Designing a minibinder against a DUF3597 domain-containing protein

A tyrosine sits on one of this target's helices, a short way along the chain from an arginine and a lysine. It belongs to a site on a DUF3597 domain-containing protein that mixes charged side chains with small nonpolar patches. The structures and binding effects that follow all come from computation, not measurement.

The target sequence is: MGIFNNILGKLGFGKKEEEATPPATAEKAAPAPTEPAAPAAAAPTPISEVDVVAKLEELAASHSEKLNWKTSIVDLMKLLGLDSSYAERKELAAELGCPANKMGDSAQMNMWLHKEVMKKLAENGGNIPAELLD

The starting binder, 63 residues long, is: SNFSFLSKEMIEKFIEKHHELYVKHYGKADRKTLYETVKRDILEDVEEDEEFRLEVLKKMLNQ

The binder's first helix lies against target A107 and M111, its second runs past target N68, S72, D75 and R89, and its third meets that tyrosine, Y86, along with S106. Every mutation is in the binder, and each mutant is made from and compared with the incumbent, the best design so far.

What happens with D41P in the second helix and F52H in the third? The mutant ranks far lower. D41 hydrogen-bonds to target S72 and touches V74, while F52 rests on target Y86 and S106. The mutant has no reliably modelled placement, so its contacts cannot be read. Proline may disrupt the helix, and histidine is more polar than phenylalanine, but their effects cannot be separated.

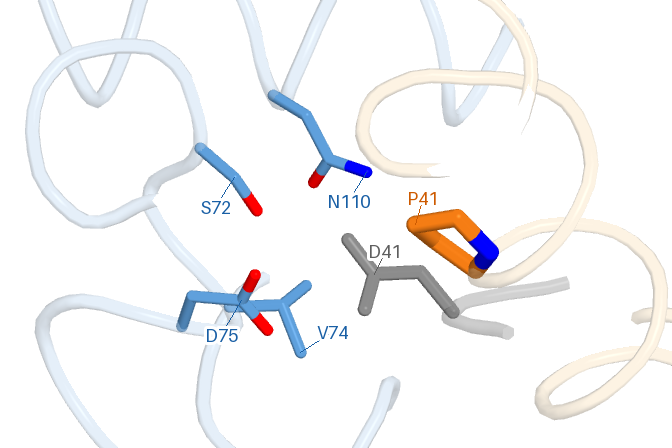
D41P near target S72, V74, D75 and N110, with the old side chain in gray, the new one in orange and target residues in blue. These views use one predicted model apiece and draw its polar contacts as dashes; some don't hold up in repeat predictions, and the text doesn't count them.

How does E51R, a charge reversal in the third helix, fare? Computed binding hardly moves. The glutamate touches target Y86 and forms a salt bridge with K90, whereas arginine sets a like charge beside that lysine. The bridge seems to contribute little.

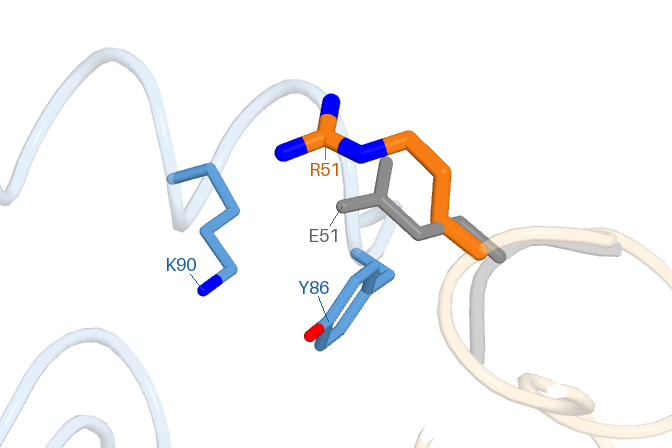
E51R with target Y86 and K90.

And L21F in the first helix, together with E55G in the third? The rank is about the same. Phenylalanine turns a glancing contact with target A107, Q108 and M111 into real packing, while glycine gives up hydrogen bonds to target Y86 and S106. A gain may offset a loss, or neither may matter much.

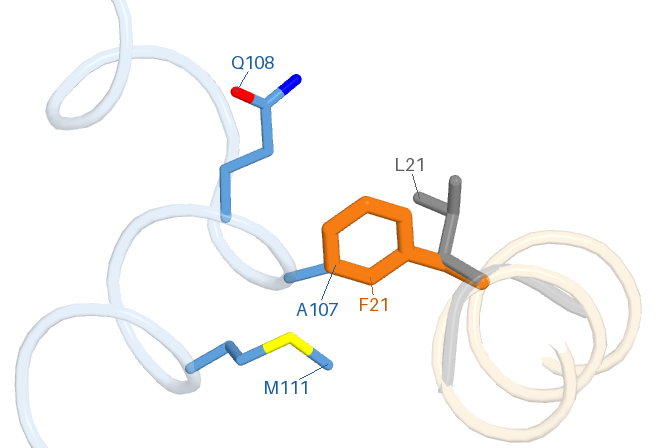
L21F with target A107, Q108 and M111.

What does F52D do? Computed binding goes down sharply. The aspartate makes no lasting contact where the ring lay on target Y86 and S106, and binder D49 and E51 also lose their packing against Y86. New hydrogen bonds to target D105 and S85 do not compensate. This patch probably needs nonpolar cover.

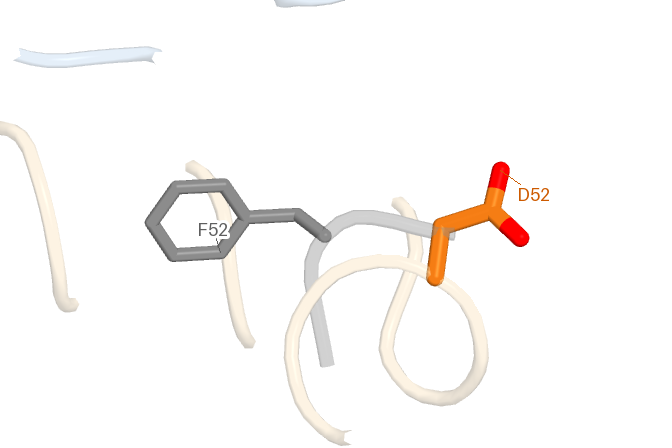
F52D, with the old binder laid onto the new pose and no target residue near enough to draw.

Does R40Y, in the second helix, make a difference? It leaves the rank essentially unchanged. Arginine pairs with target D75 but also sits near the positive K78, and tyrosine holds no contact at all. Losing an attraction and a repulsion together may roughly balance.

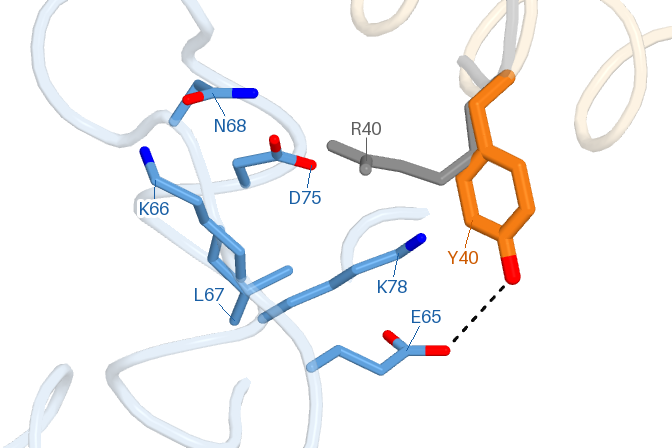
R40Y with target E65, D75 and K78.

What about R40G combined with F52L? This pair is computed to be unfavorable. Glycine drops the bridge to target D75, and leucine keeps target Y86 but loses S106. Since tyrosine gave up the same bridge harmlessly, glycine's poor helix propensity or the change at position 52 is a likelier cause.

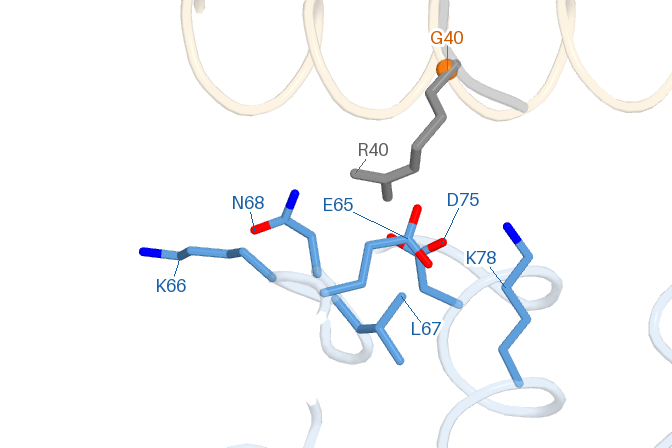
R40G with target E65, D75 and K78.

How does the binder take F14Y in the first helix and Y26S in the following loop? It is predicted to bind more weakly. Y14 gains a hydrogen bond to target S106, but S26 only grazes target T71, where Y26 packs and hydrogen-bonds to the backbone. Losing that ring is a plausible cause, though it is not tested alone.

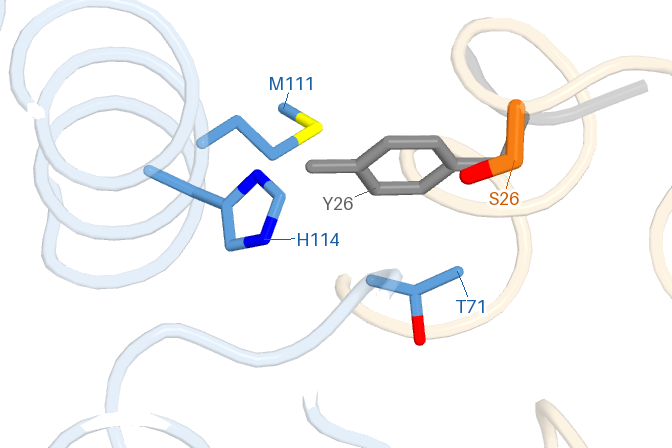
Y26S with target T71, M111 and H114.

What comes of D41N, which swaps an acid for its amide? Computed binding goes up, and this mutant becomes the incumbent. Asparagine keeps the hydrogen bond to target S72 and the packing on V74. It also hydrogen-bonds to target D75, where aspartate faced a like charge. Binder H18 adds contact with target S106. The likely lesson is to keep a shape that fits while turning a repulsion into a hydrogen bond.

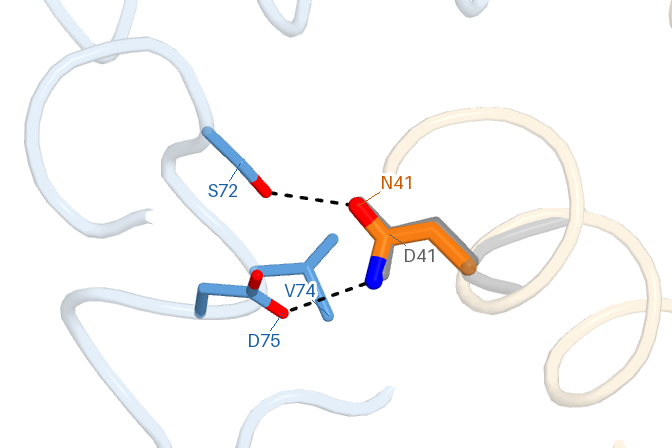
D41N with target S72, V74 and D75.

One helical turn along, what is the effect of D45W? The mutant ranks much lower. Tryptophan lies against target V74 and R89, but the aspartate's salt bridge to R89 is gone. Added bulk appears to be a poor substitute for that charge pair.

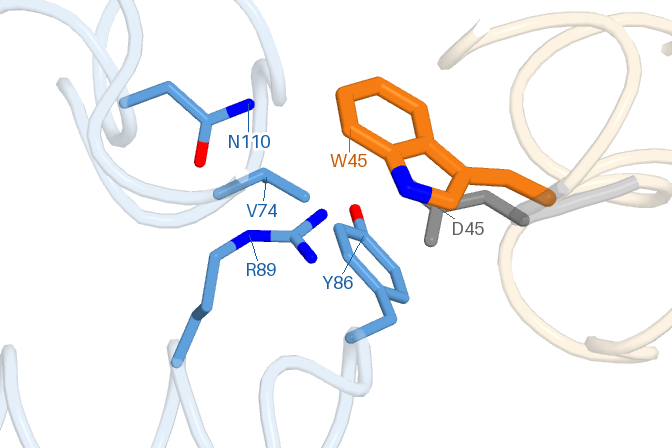
D45W with target V74, Y86, R89 and N110.

Where do H25T in the first helix and K39R in the second leave things? Predicted binding stays level. Threonine touches target M111 as histidine does, and neither residue at position 39 engages the target. Binder Y26 loses its hydrogen bond to the backbone of target T71, hinting that its packing matters more than that bond.

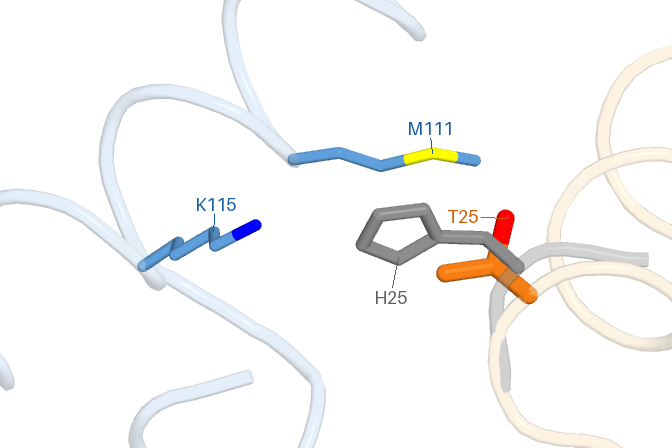
H25T with target M111 and K115.

What follows from L34G, in the second helix? The mutation is computed to be unfavorable. Leucine rests on target T71, and glycine has no side chain to do so. Binder L21 picks up contact with target M111, but the uncovered threonine, and perhaps a floppier helix, seem to outweigh it.

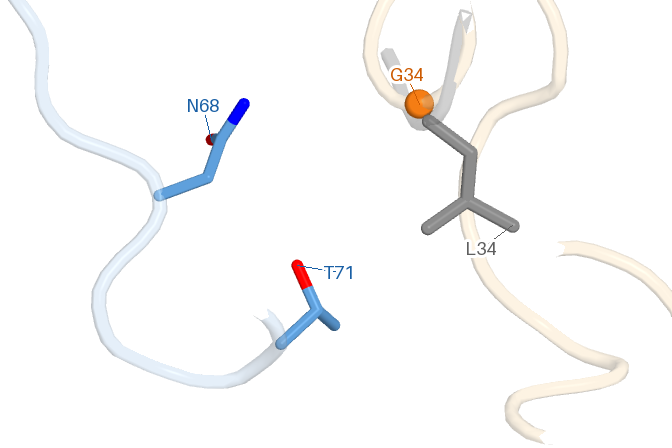
L34G with target N68 and T71.

How do Y22W in the first helix and R40K perform together? Computed binding goes down. Tryptophan retains target A107 and M111 and adds N110, while lysine keeps the salt bridges that the incumbent's arginine makes with target E65 and D75. Binder H18 slips off target S106, but otherwise the contacts offer little explanation.

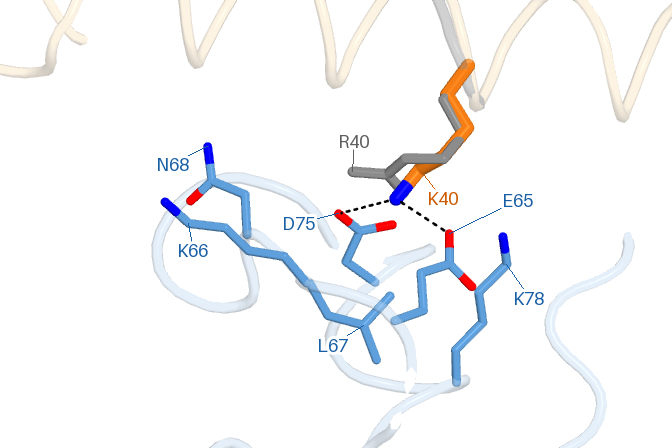
R40K with target E65, D75 and K78.

And L21V paired with R40E? The result ranks lower. Valine packs against target A107 and M111, while glutamate forfeits both salt bridges and brings a like charge near target E65. That repulsion may be responsible, but the valine cannot be ruled out.

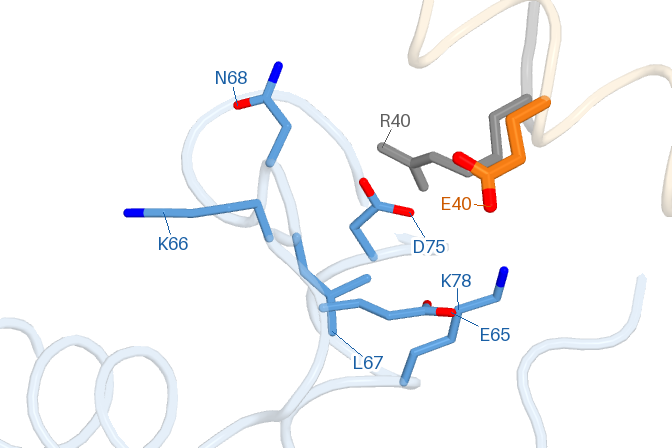
R40E with target E65, D75 and K78.

What about T33E in the second helix, with K59F near the end of the third? This mutant is predicted to bind more tightly and takes over as the incumbent, carrying both mutations alongside D41N. Threonine only brushes target N68, whereas glutamate forms a salt bridge with target K66. Phenylalanine abandons the lysine's bridge to target D105 and makes no stable contact. One bridge replaces another, so the contacts do not settle which mutation helps.

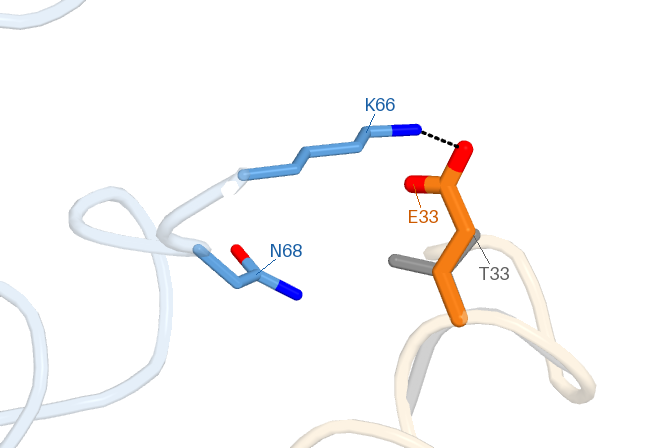
T33E with target K66 and N68.

Does K17R, in the first helix, change anything? The rank holds about steady. Lysine scarcely reaches target D105, while arginine forms a salt bridge with it, and binder H18 gains a hydrogen bond to target S106. Exposed polar contacts often earn little because water already satisfies both partners, which may apply here.

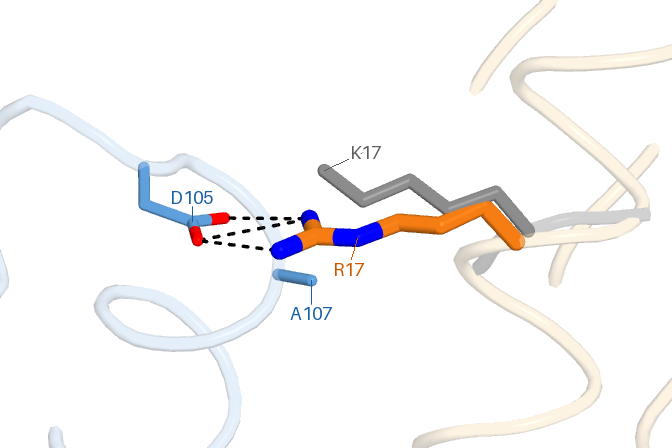
K17R with target D105 and A107.

What is the outcome of D45K? The binder is predicted to bind far more weakly. Lysine hydrogen-bonds to target S84 instead of pairing with R89, and binder F52 loses contact with target S106. Two very different replacements now share a large penalty and a lost bridge, which points to a need for an acid opposite R89.

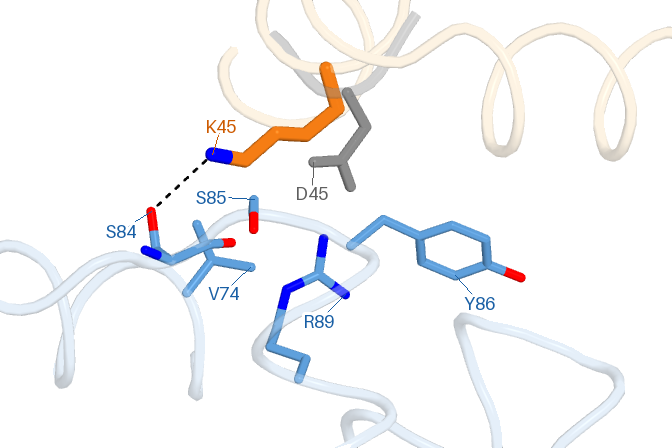
D45K with target V74, S84, Y86 and R89.

What if K17R comes with E33T, restoring the original threonine? Computed binding is again about unchanged, so the incumbent keeps K17 and E33. R17 pairs with target D105, and the bridge to target K66 disappears. As K17R alone is neutral, that lost bridge looks dispensable here. K59F may therefore have contributed to the earlier gain, although no mutant isolates it.

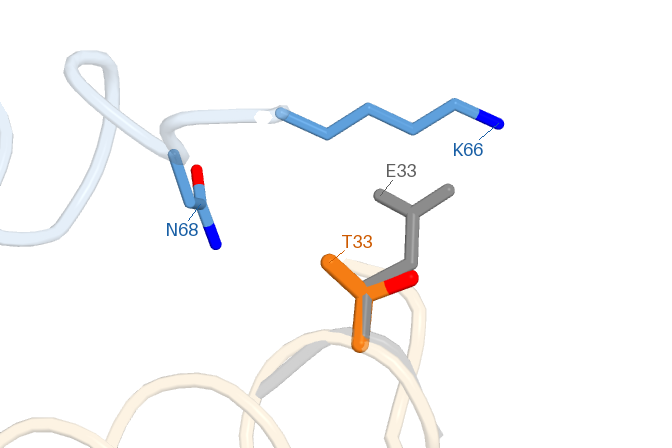
E33T with target K66 and N68.

How does D49E fare, in the loop before the third helix? It ranks lower. Both acids lie against target Y86, so the contacts do not account for the drop. The shorter side chain may better suit the loop's geometry.

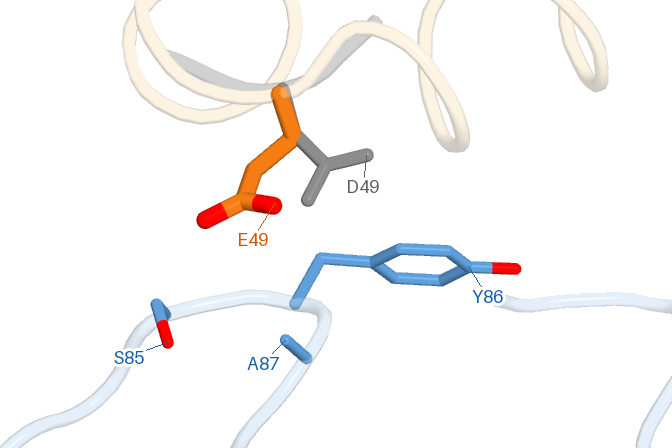
D49E with target S85, Y86 and A87.

What does F52V bring? Predicted binding is much the same. Valine still covers target Y86, although it misses S106 and binder E55 loses its hydrogen bond to Y86. Set beside the aspartate result, this suggests that nonpolar character matters more than an aromatic ring. Leucine's smaller reach is then a less convincing explanation for the R40G and F52L result.

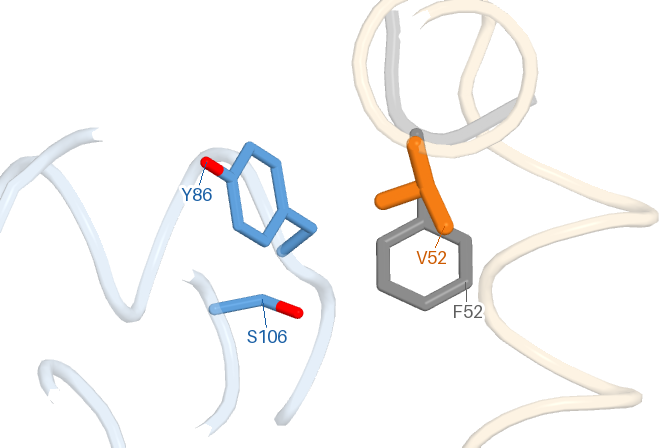
F52V with target Y86 and S106.

The best design overall carries T33E, D41N and K59F. It ranks higher than the start, and its interface is predicted with confidence.

Its sequence is: SNFSFLSKEMIEKFIEKHHELYVKHYGKADRKELYETVKRNILEDVEEDEEFRLEVLKFMLNQ

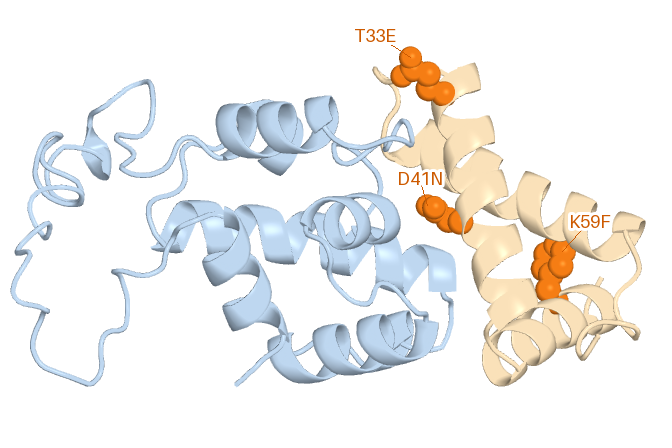
The final complex, with the target in pale blue, the binder in pale orange and the side chains that differ from the start as orange spheres.

For this target, the predictions favor aspartate at binder position 45, facing target R89, and a nonpolar side chain, phenylalanine or valine, at 52 against target Y86. At 41 they favor a neutral amide that can hydrogen-bond to target S72 and D75. Target T71 is best kept covered by binder L34 and probably Y26, and aspartate is preferred to glutamate in the loop at 49. Binder E33 and F59 are favored as a pair, with their shares unresolved.

The salt bridges to target K66, K90 and D105 look less important, and binder position 40 accepts tyrosine as well as arginine. The predictions argue against an acid at 52, lysine or tryptophan at 45, and glycine at 34. Less certainly, they discourage proline at 41 and glycine or glutamate at 40.